# Editing a nanobody against a CPCC domain protein

The target is a cysteine-rich CPCC domain-containing protein from Eubacteriales.

Target sequence: MARCKCCQTRGFMIETDVNGLCSSCAPYYYLTLPDDLKELDKAIRALEHINNPEAAAGRIAMAEDILQRMQPYVDAGLVDLPMPWPELMRWLYEQKERWENEA

Starting nanobody, numbered sequentially rather than by an antibody scheme: QVQLQESGGGLVQAGGSLRLSCAKSGRGFSIESMGWFRQAPGKEREFVAAINWSSGSTNYADSVKGRFTILRDKGMNTAYLQMNSLEPEDTAVYYCAAGLFNLRTRRIEIFWGQGTQVTVSS

Predicted structure:
């Protein structure tokens, strides 16, 4: 009996690929996630040097949206993040607090 | 409406070659990536190859590395899968898939072609 590492769906009729992904979860991983990783990295680097609240808010929102989509794949051990997930989430929370307090 | 139009399948002898095409049409979406999946009888669909639209970076399943090449023509909104040194185990329905960015909702959506049969005889 196979179980998808990402969505946890299991059963005798469920097949997974070499990375443990079912046919419903595989397309994002192979087609979109590489771009999302590049955009996430760019947003993180931009936030380190940004001093404009509107631009910071946009970068933070984009990073959060990407992380929400990729979280199940990170949990499955399939994603190399710029930093460990707990550290990244803490860092983003600190960015949100910094810029919200200036508004 | 967005469509992915596939062509290029057919019957070929082992050791032969085929080239698949997948053209995106329709407004309101931009291409982020394109690729192929395949499904053999009695098996689930598996990843074959993908190409990042802006960078041209490629990714291949281990089973096809060195034999298949994915290419893009940005001007024609078309991806190609060059399949060389075909083996009977490559027999499957090949489905084009694309990650398309919805310009209105600003979300990426996955679209699928209708599939094309590739049969490799020994």
């Amino acid at each position: 009996m196979a179980r998808c590492k990402c969505c946890q769906t299991r059963g005798f009729m469920i097949e997974t690929d070499v990375n443990g992904l079912c046919s419903s979860c595989a397309p994002y991983y192979y087609l979109t996630l590489p771009d999302d990783l590049k955009e996430l990295d760019k947003a993180i680097r931009a936030l380190e040097h940004i001093n404009n609240p509107e631009a910071a808010a946009g970068r933070i929102a984009m990073a959060e949206d990407i992380l929400q989509r990729m979280q199940p794949y990170v949990d499955a051990g399939l994603v190399d993040l710029p930093m460990p997930w707990p550290e990244l989430m803490r860092w983003l929370y600190e960015q949100k607090e910094r810029w919200e307090n200036e508004a | 409406q967005v469509q992915l139009q596939e062509s290029g399948g057919g019957l070929v002898q082992a050791g032969g070659s085929l080239r698949l095409s997948c053209a995106k049409s329709g407004r309101g979406f931009s291409i982020e990536s394109m690729g192929w999946f395949r499904q053999a009888p009695g098996k689930e669909r598996e990843f074959v190859a993908a190409i990042n639209w802006s960078s041209g970076s490629t990714n291949y399943a281990d089973s096809v590395k060195g034999r298949f090449t994915i290419l893009r023509d940005k001007g024609m909104n078309t991806a190609y899968l060059q399949m060389n040194s075909l083996e009977p185990e490559d027999t499957a329905v090949y489905y084009c898939a694309a990650g398309l960015f919805n310009l209105r909702t600003r979300r990426i959506e996955i679209f699928w072609g209708q599939g094309t049969q590739v049969t490799v005889s020994s």

All structures and binding outcomes here are computed, and none has been checked by experiment.

1. The first edit is Gly35Val, in CDR1, and the predicted outcome is a decline in binding. In the parent, here the starting design, Gly35 only grazes the target's Leu31. With valine the complex cannot be modelled reliably, perhaps because there is no room for a branched side chain.

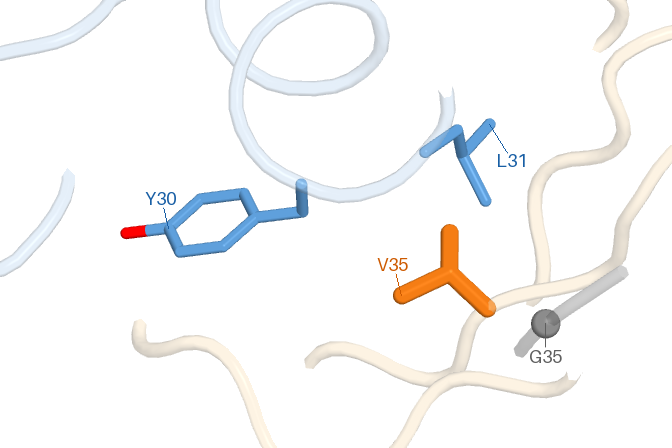
Gly35Val beside target Tyr30 and Leu31, with the old residue gray, the new one orange and the target's residues blue. The close-ups each come from a single predicted structure, whose polar contacts are dashed; the text counts only contacts that most of the models share.

2. Swapping in Ser55Trp, in CDR2, is predicted to leave a weaker binder. Ser55 sits at the edge of the interface, just reaching the target's Lys38. The variant has no dependable placement, and so slight a contact does little to explain why. We keep serine.

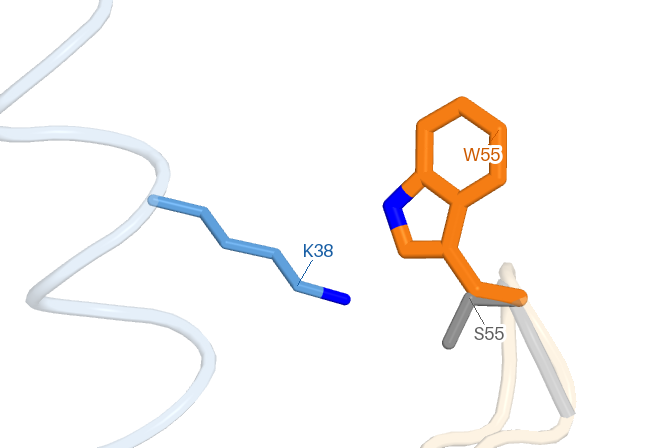
Ser55Trp near target Lys38, with the variant laid onto the parent's pose.

3. For the Ile110Val variant, in CDR3, we'd expect weaker binding than the parent's. Ile110 rests against the target's Pro27 and Leu31. Valine keeps the branching and hydrophobic character with one carbon fewer, yet gives no convincing complex, so isoleucine stays.

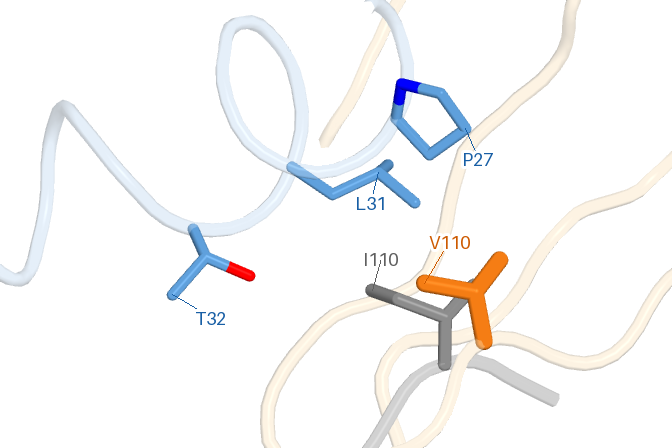
Ile110Val with target Pro27, Leu31 and Thr32.

4. The effect of Gly35Leu on predicted binding is a reduction. Like valine, leucine replaces glycine's faint contact with target Leu31 and leaves the docking uncertain. Both results suggest that this CDR1 position is short of space, and glycine remains.

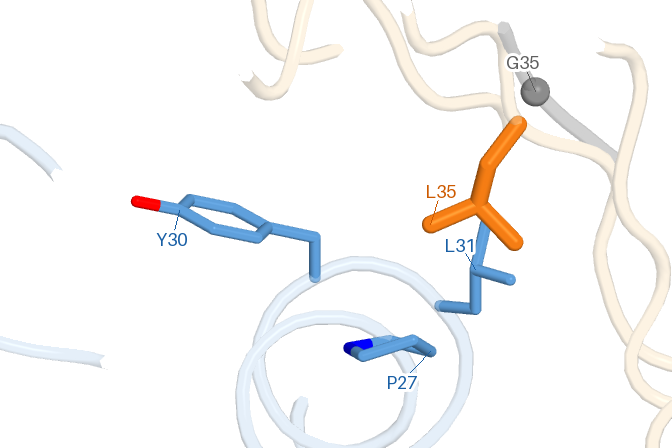
Gly35Leu near target Pro27, Tyr30 and Leu31, superposed on the parent's pose.

5. When Ile110Ser is applied, predicted binding strengthens greatly. Serine keeps the contact with target Pro27 but releases Leu31, and the nanobody shifts. Its Ala50 now meets Leu31, its Asn52 settles against target Asp35, and its Glu32 moves away from that same aspartate, ending a close approach of like charges. Binder Ser33 trades a hydrogen bond to the Leu31 backbone for one to target Thr32, which binder Ile108 leaves. The small side chain probably allows better seating overall. This variant becomes the parent.

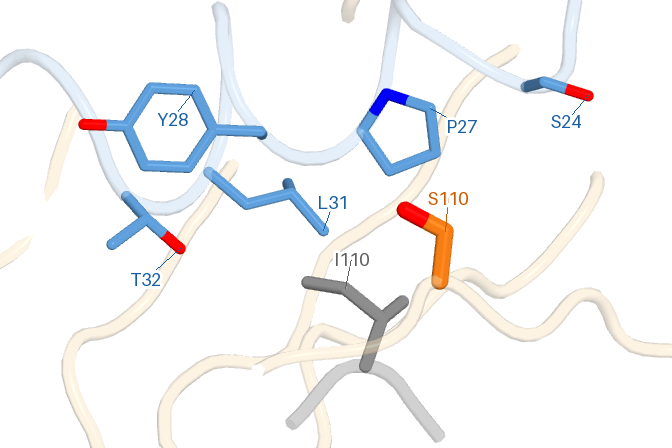
Ile110Ser with target Ser24, Pro27, Tyr28, Leu31 and Thr32.

6. The next edit is Gly99Leu, in CDR3, and predicted binding is essentially unchanged. Glycine hardly reaches the target's Leu31, whereas leucine lies against its Pro27 and Tyr28. There is evidently room here, but this added nonpolar contact brings no clear benefit, so the parent stands.

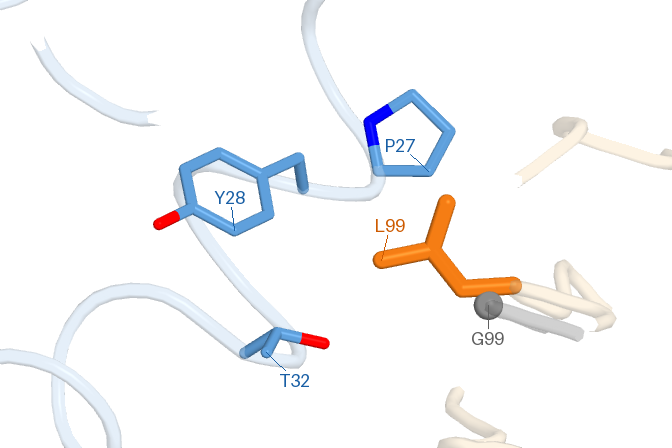
Gly99Leu with target Pro27, Tyr28 and Thr32.

7. Introducing Ser57Lys into CDR2 is predicted to make a much weaker binder. Ser57 brushes the target's Asp35 and Lys38. A lysine could in principle pair with the aspartate, but no credible complex emerges. Its length, or repulsion from Lys38, may be the trouble, and serine stays.

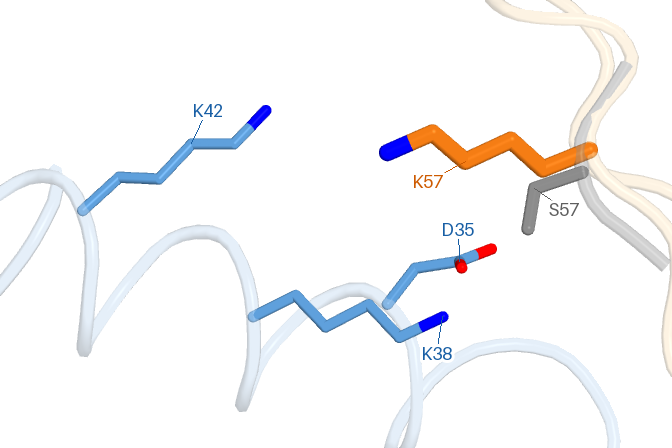
Ser57Lys with target Asp35, Lys38 and Lys42.

8. With Asn52Lys, also in CDR2, we'd expect binding far below the parent's. Asn52 sits against the target's Asp35 and hydrogen bonds to it. Lysine offers the complementary charge, yet the variant cannot be placed with confidence, suggesting that the reach and geometry of the short amide matter. We keep asparagine.

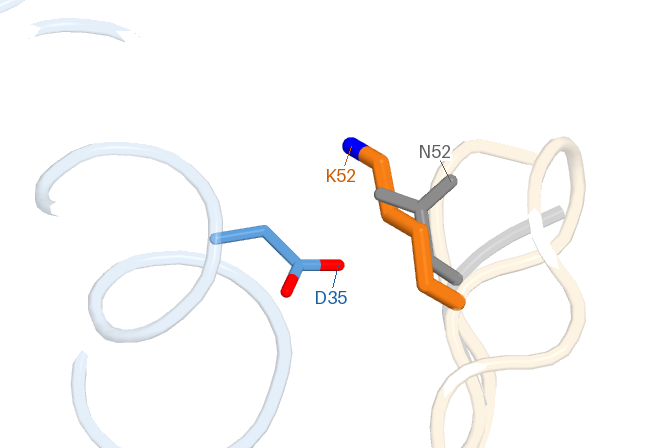
Asn52Lys beside target Asp35.

9. The modelled effect of Ser110Asn is a large loss of binding. Serine fits against the target's Pro27, while asparagine yields no reliable complex. It is polar too, but larger, so polarity alone is unlikely to be what serine offers. The edit is dropped.

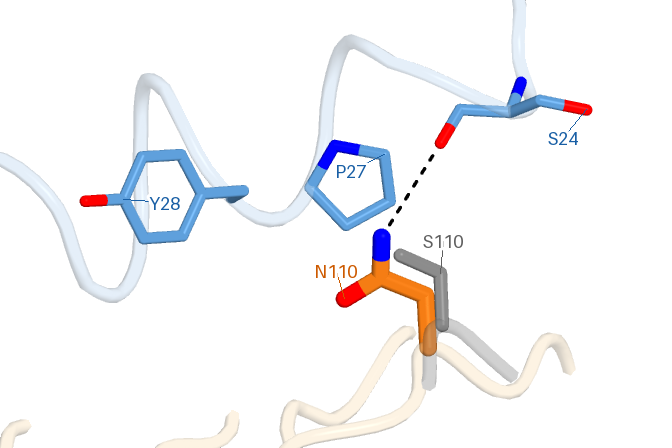
Ser110Asn with target Ser24, Pro27 and Tyr28.

10. When Ser33Arg is made in CDR1, predicted binding strengthens. Serine touches the target's Leu31 and hydrogen bonds to its Thr32. Arginine lies along Leu31, Thr32 and Asp35, hydrogen bonds to the Leu31 backbone and forms a salt bridge with Asp35. These gains seem to outweigh the losses: binder Phe37 leaves target Ala26, binder Glu44 loses a hydrogen bond to the target's Val18 backbone, and Asn52 fits less closely against Asp35. This is the new parent.

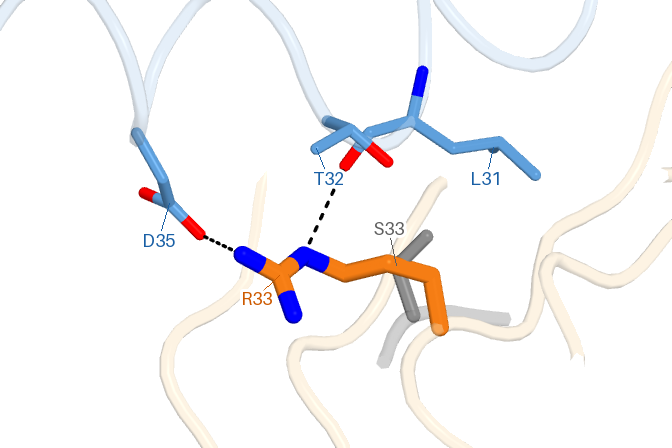
Ser33Arg with target Leu31, Thr32 and Asp35.

11. The edit Asn52Leu brings a steep decline in predicted binding. Leucine is close to asparagine in size but cannot donate its hydrogen bond to the target's Asp35, and the docking becomes uncertain. A nonpolar group probably makes a poor neighbour for that carboxylate, so Asn52 stays.

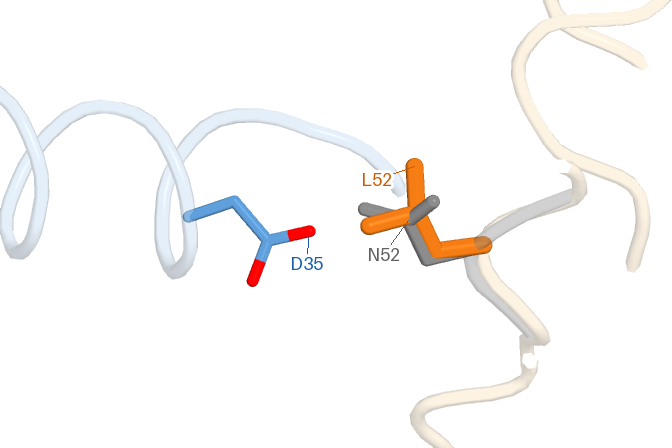
Asn52Leu beside target Asp35, with the variant laid onto the parent's pose.

12. Swapping in Met34Tyr and Ser110Thr together is predicted to leave a far weaker binder. In the parent, CDR1's Met34 only skims the target's Leu31, and Ser110 contacts its Pro27. The variant has no trustworthy placement. Either the aromatic ring or threonine's extra methyl could cause crowding, but we cannot separate them, and neither is kept.

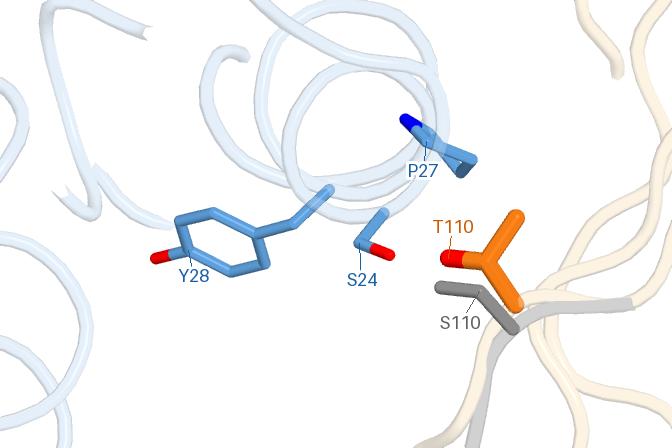
Ser110Thr near target Ser24, Pro27 and Tyr28, with the variant superposed on the parent's pose.

13. For Ser110Ala, we'd expect binding on par with the parent's. Alanine preserves the contact with target Pro27, although a hydrogen bond between binder Gln39 and target Glu15 disappears. The hydroxyl thus looks dispensable, and smallness best explains the series at 110. With no clear gain, serine stays.

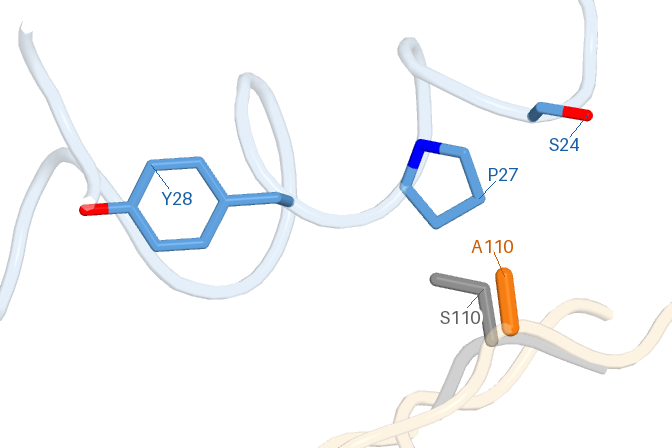
Ser110Ala with target Ser24, Pro27 and Tyr28.

14. The effect of Asn52Asp is a sharp drop in predicted binding. Aspartate keeps asparagine's shape but replaces the hydrogen-bond donor with a negative charge facing the target's Asp35, and no dependable complex results. Together with lysine and leucine, this points to a need for a short, neutral donor. Asn52 remains.

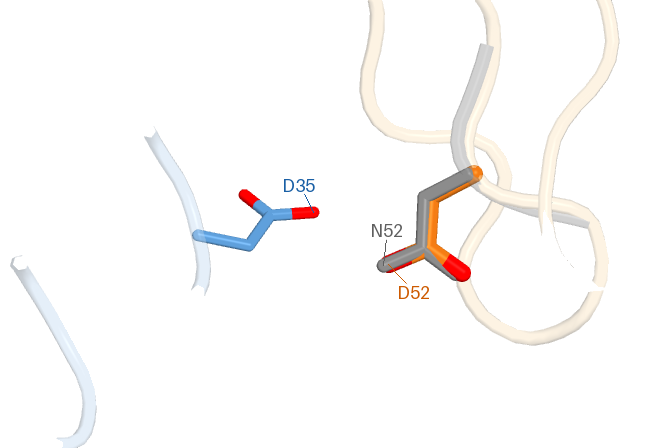
Asn52Asp beside target Asp35, shown on the parent's pose.

15. When Arg33Met is applied, predicted binding holds about steady. Arginine's salt bridge to target Asp35 and hydrogen bond to the Leu31 backbone are gone. The nanobody adopts a different pose, with methionine against the target's Ala26, Pro27, Tyr30 and Leu31. This looks like an alternative, hydrophobic way to bind, so it does not show that the salt bridge is idle in the parent. We keep arginine.

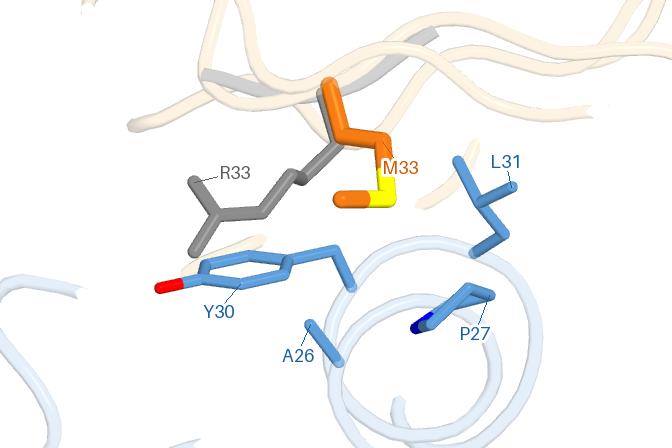
Arg33Met with target Ala26, Pro27, Tyr30 and Leu31, with the parent laid onto the variant's pose.

16. The edits Met34Val and Gly99Arg are made together, and the predicted outcome is an improvement. Val34, like methionine, has only marginal contact with target Leu31. Arg99 goes well beyond glycine, lying across the target's Pro27, Tyr28 and Leu31 and hydrogen bonding to its Thr32. In the framework, Arg45 leaves target Ser23, meets target Asp17 and makes a backbone-to-backbone hydrogen bond with target Val18, which binder Glu46 also touches. Binder Arg33 fits less snugly against Asp35 but keeps its salt bridge, and Gln39 loses its hydrogen bond to target Glu15. Arg99's polar tip offers something leucine could not, but neither edit is tested alone, so the credit belongs to the pair. Both are kept.

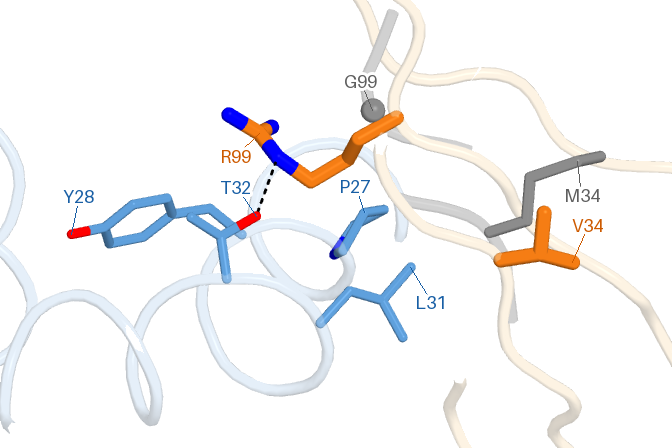
Gly99Arg and Met34Val with target Pro27, Tyr28, Leu31 and Thr32.

This last variant is the best overall, carrying Ser33Arg, Met34Val, Gly99Arg and Ile110Ser. Its interface is modelled with confidence, and it is predicted to bind far better than the starting design.

Final sequence: QVQLQESGGGLVQAGGSLRLSCAKSGRGFSIERVGWFRQAPGKEREFVAAINWSSGSTNYADSVKGRFTILRDKGMNTAYLQMNSLEPEDTAVYYCAARLFNLRTRRIESFWGQGTQVTVSS

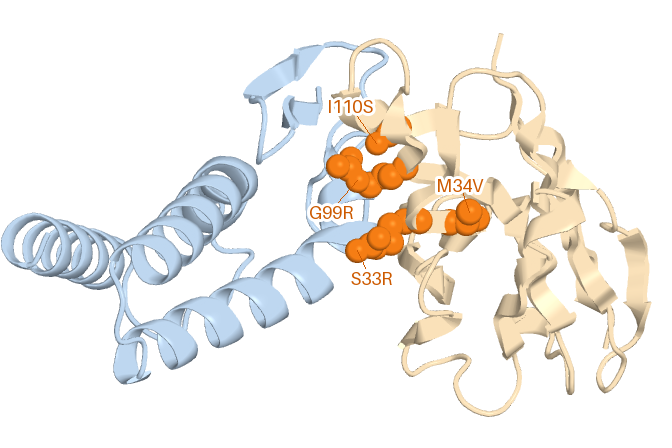
The whole final complex, with the target pale blue, the binder pale orange and the side chains that differ from the start as orange spheres.

The predictions favor a binder that covers the target's helical patch of Pro27, Tyr28, Tyr30 and Leu31 and supplies polar partners around it. The framework aromatics Phe37, Phe47 and Trp112 provide much of that cover, while binder residues 44 to 46 hold the target's loop at Asp17 and Val18, including a salt bridge from Arg45. These framework positions were not varied.

The target's Asp35 is best served by asparagine at binder position 52, supported by arginine at 33, although methionine at 33 does about as well in another pose. Position 110 favors a very small side chain, serine or alanine, against Pro27. Position 99 has room for a long one, and arginine there, alongside Val34, spans the patch and bonds to the target's Thr32.

On the binder, the predictions argue against valine or leucine in place of Gly35, isoleucine, valine or asparagine at 110, and lysine, leucine or aspartate at 52. They also disfavor tryptophan at 55, lysine at 57, and Tyr34 combined with Thr110.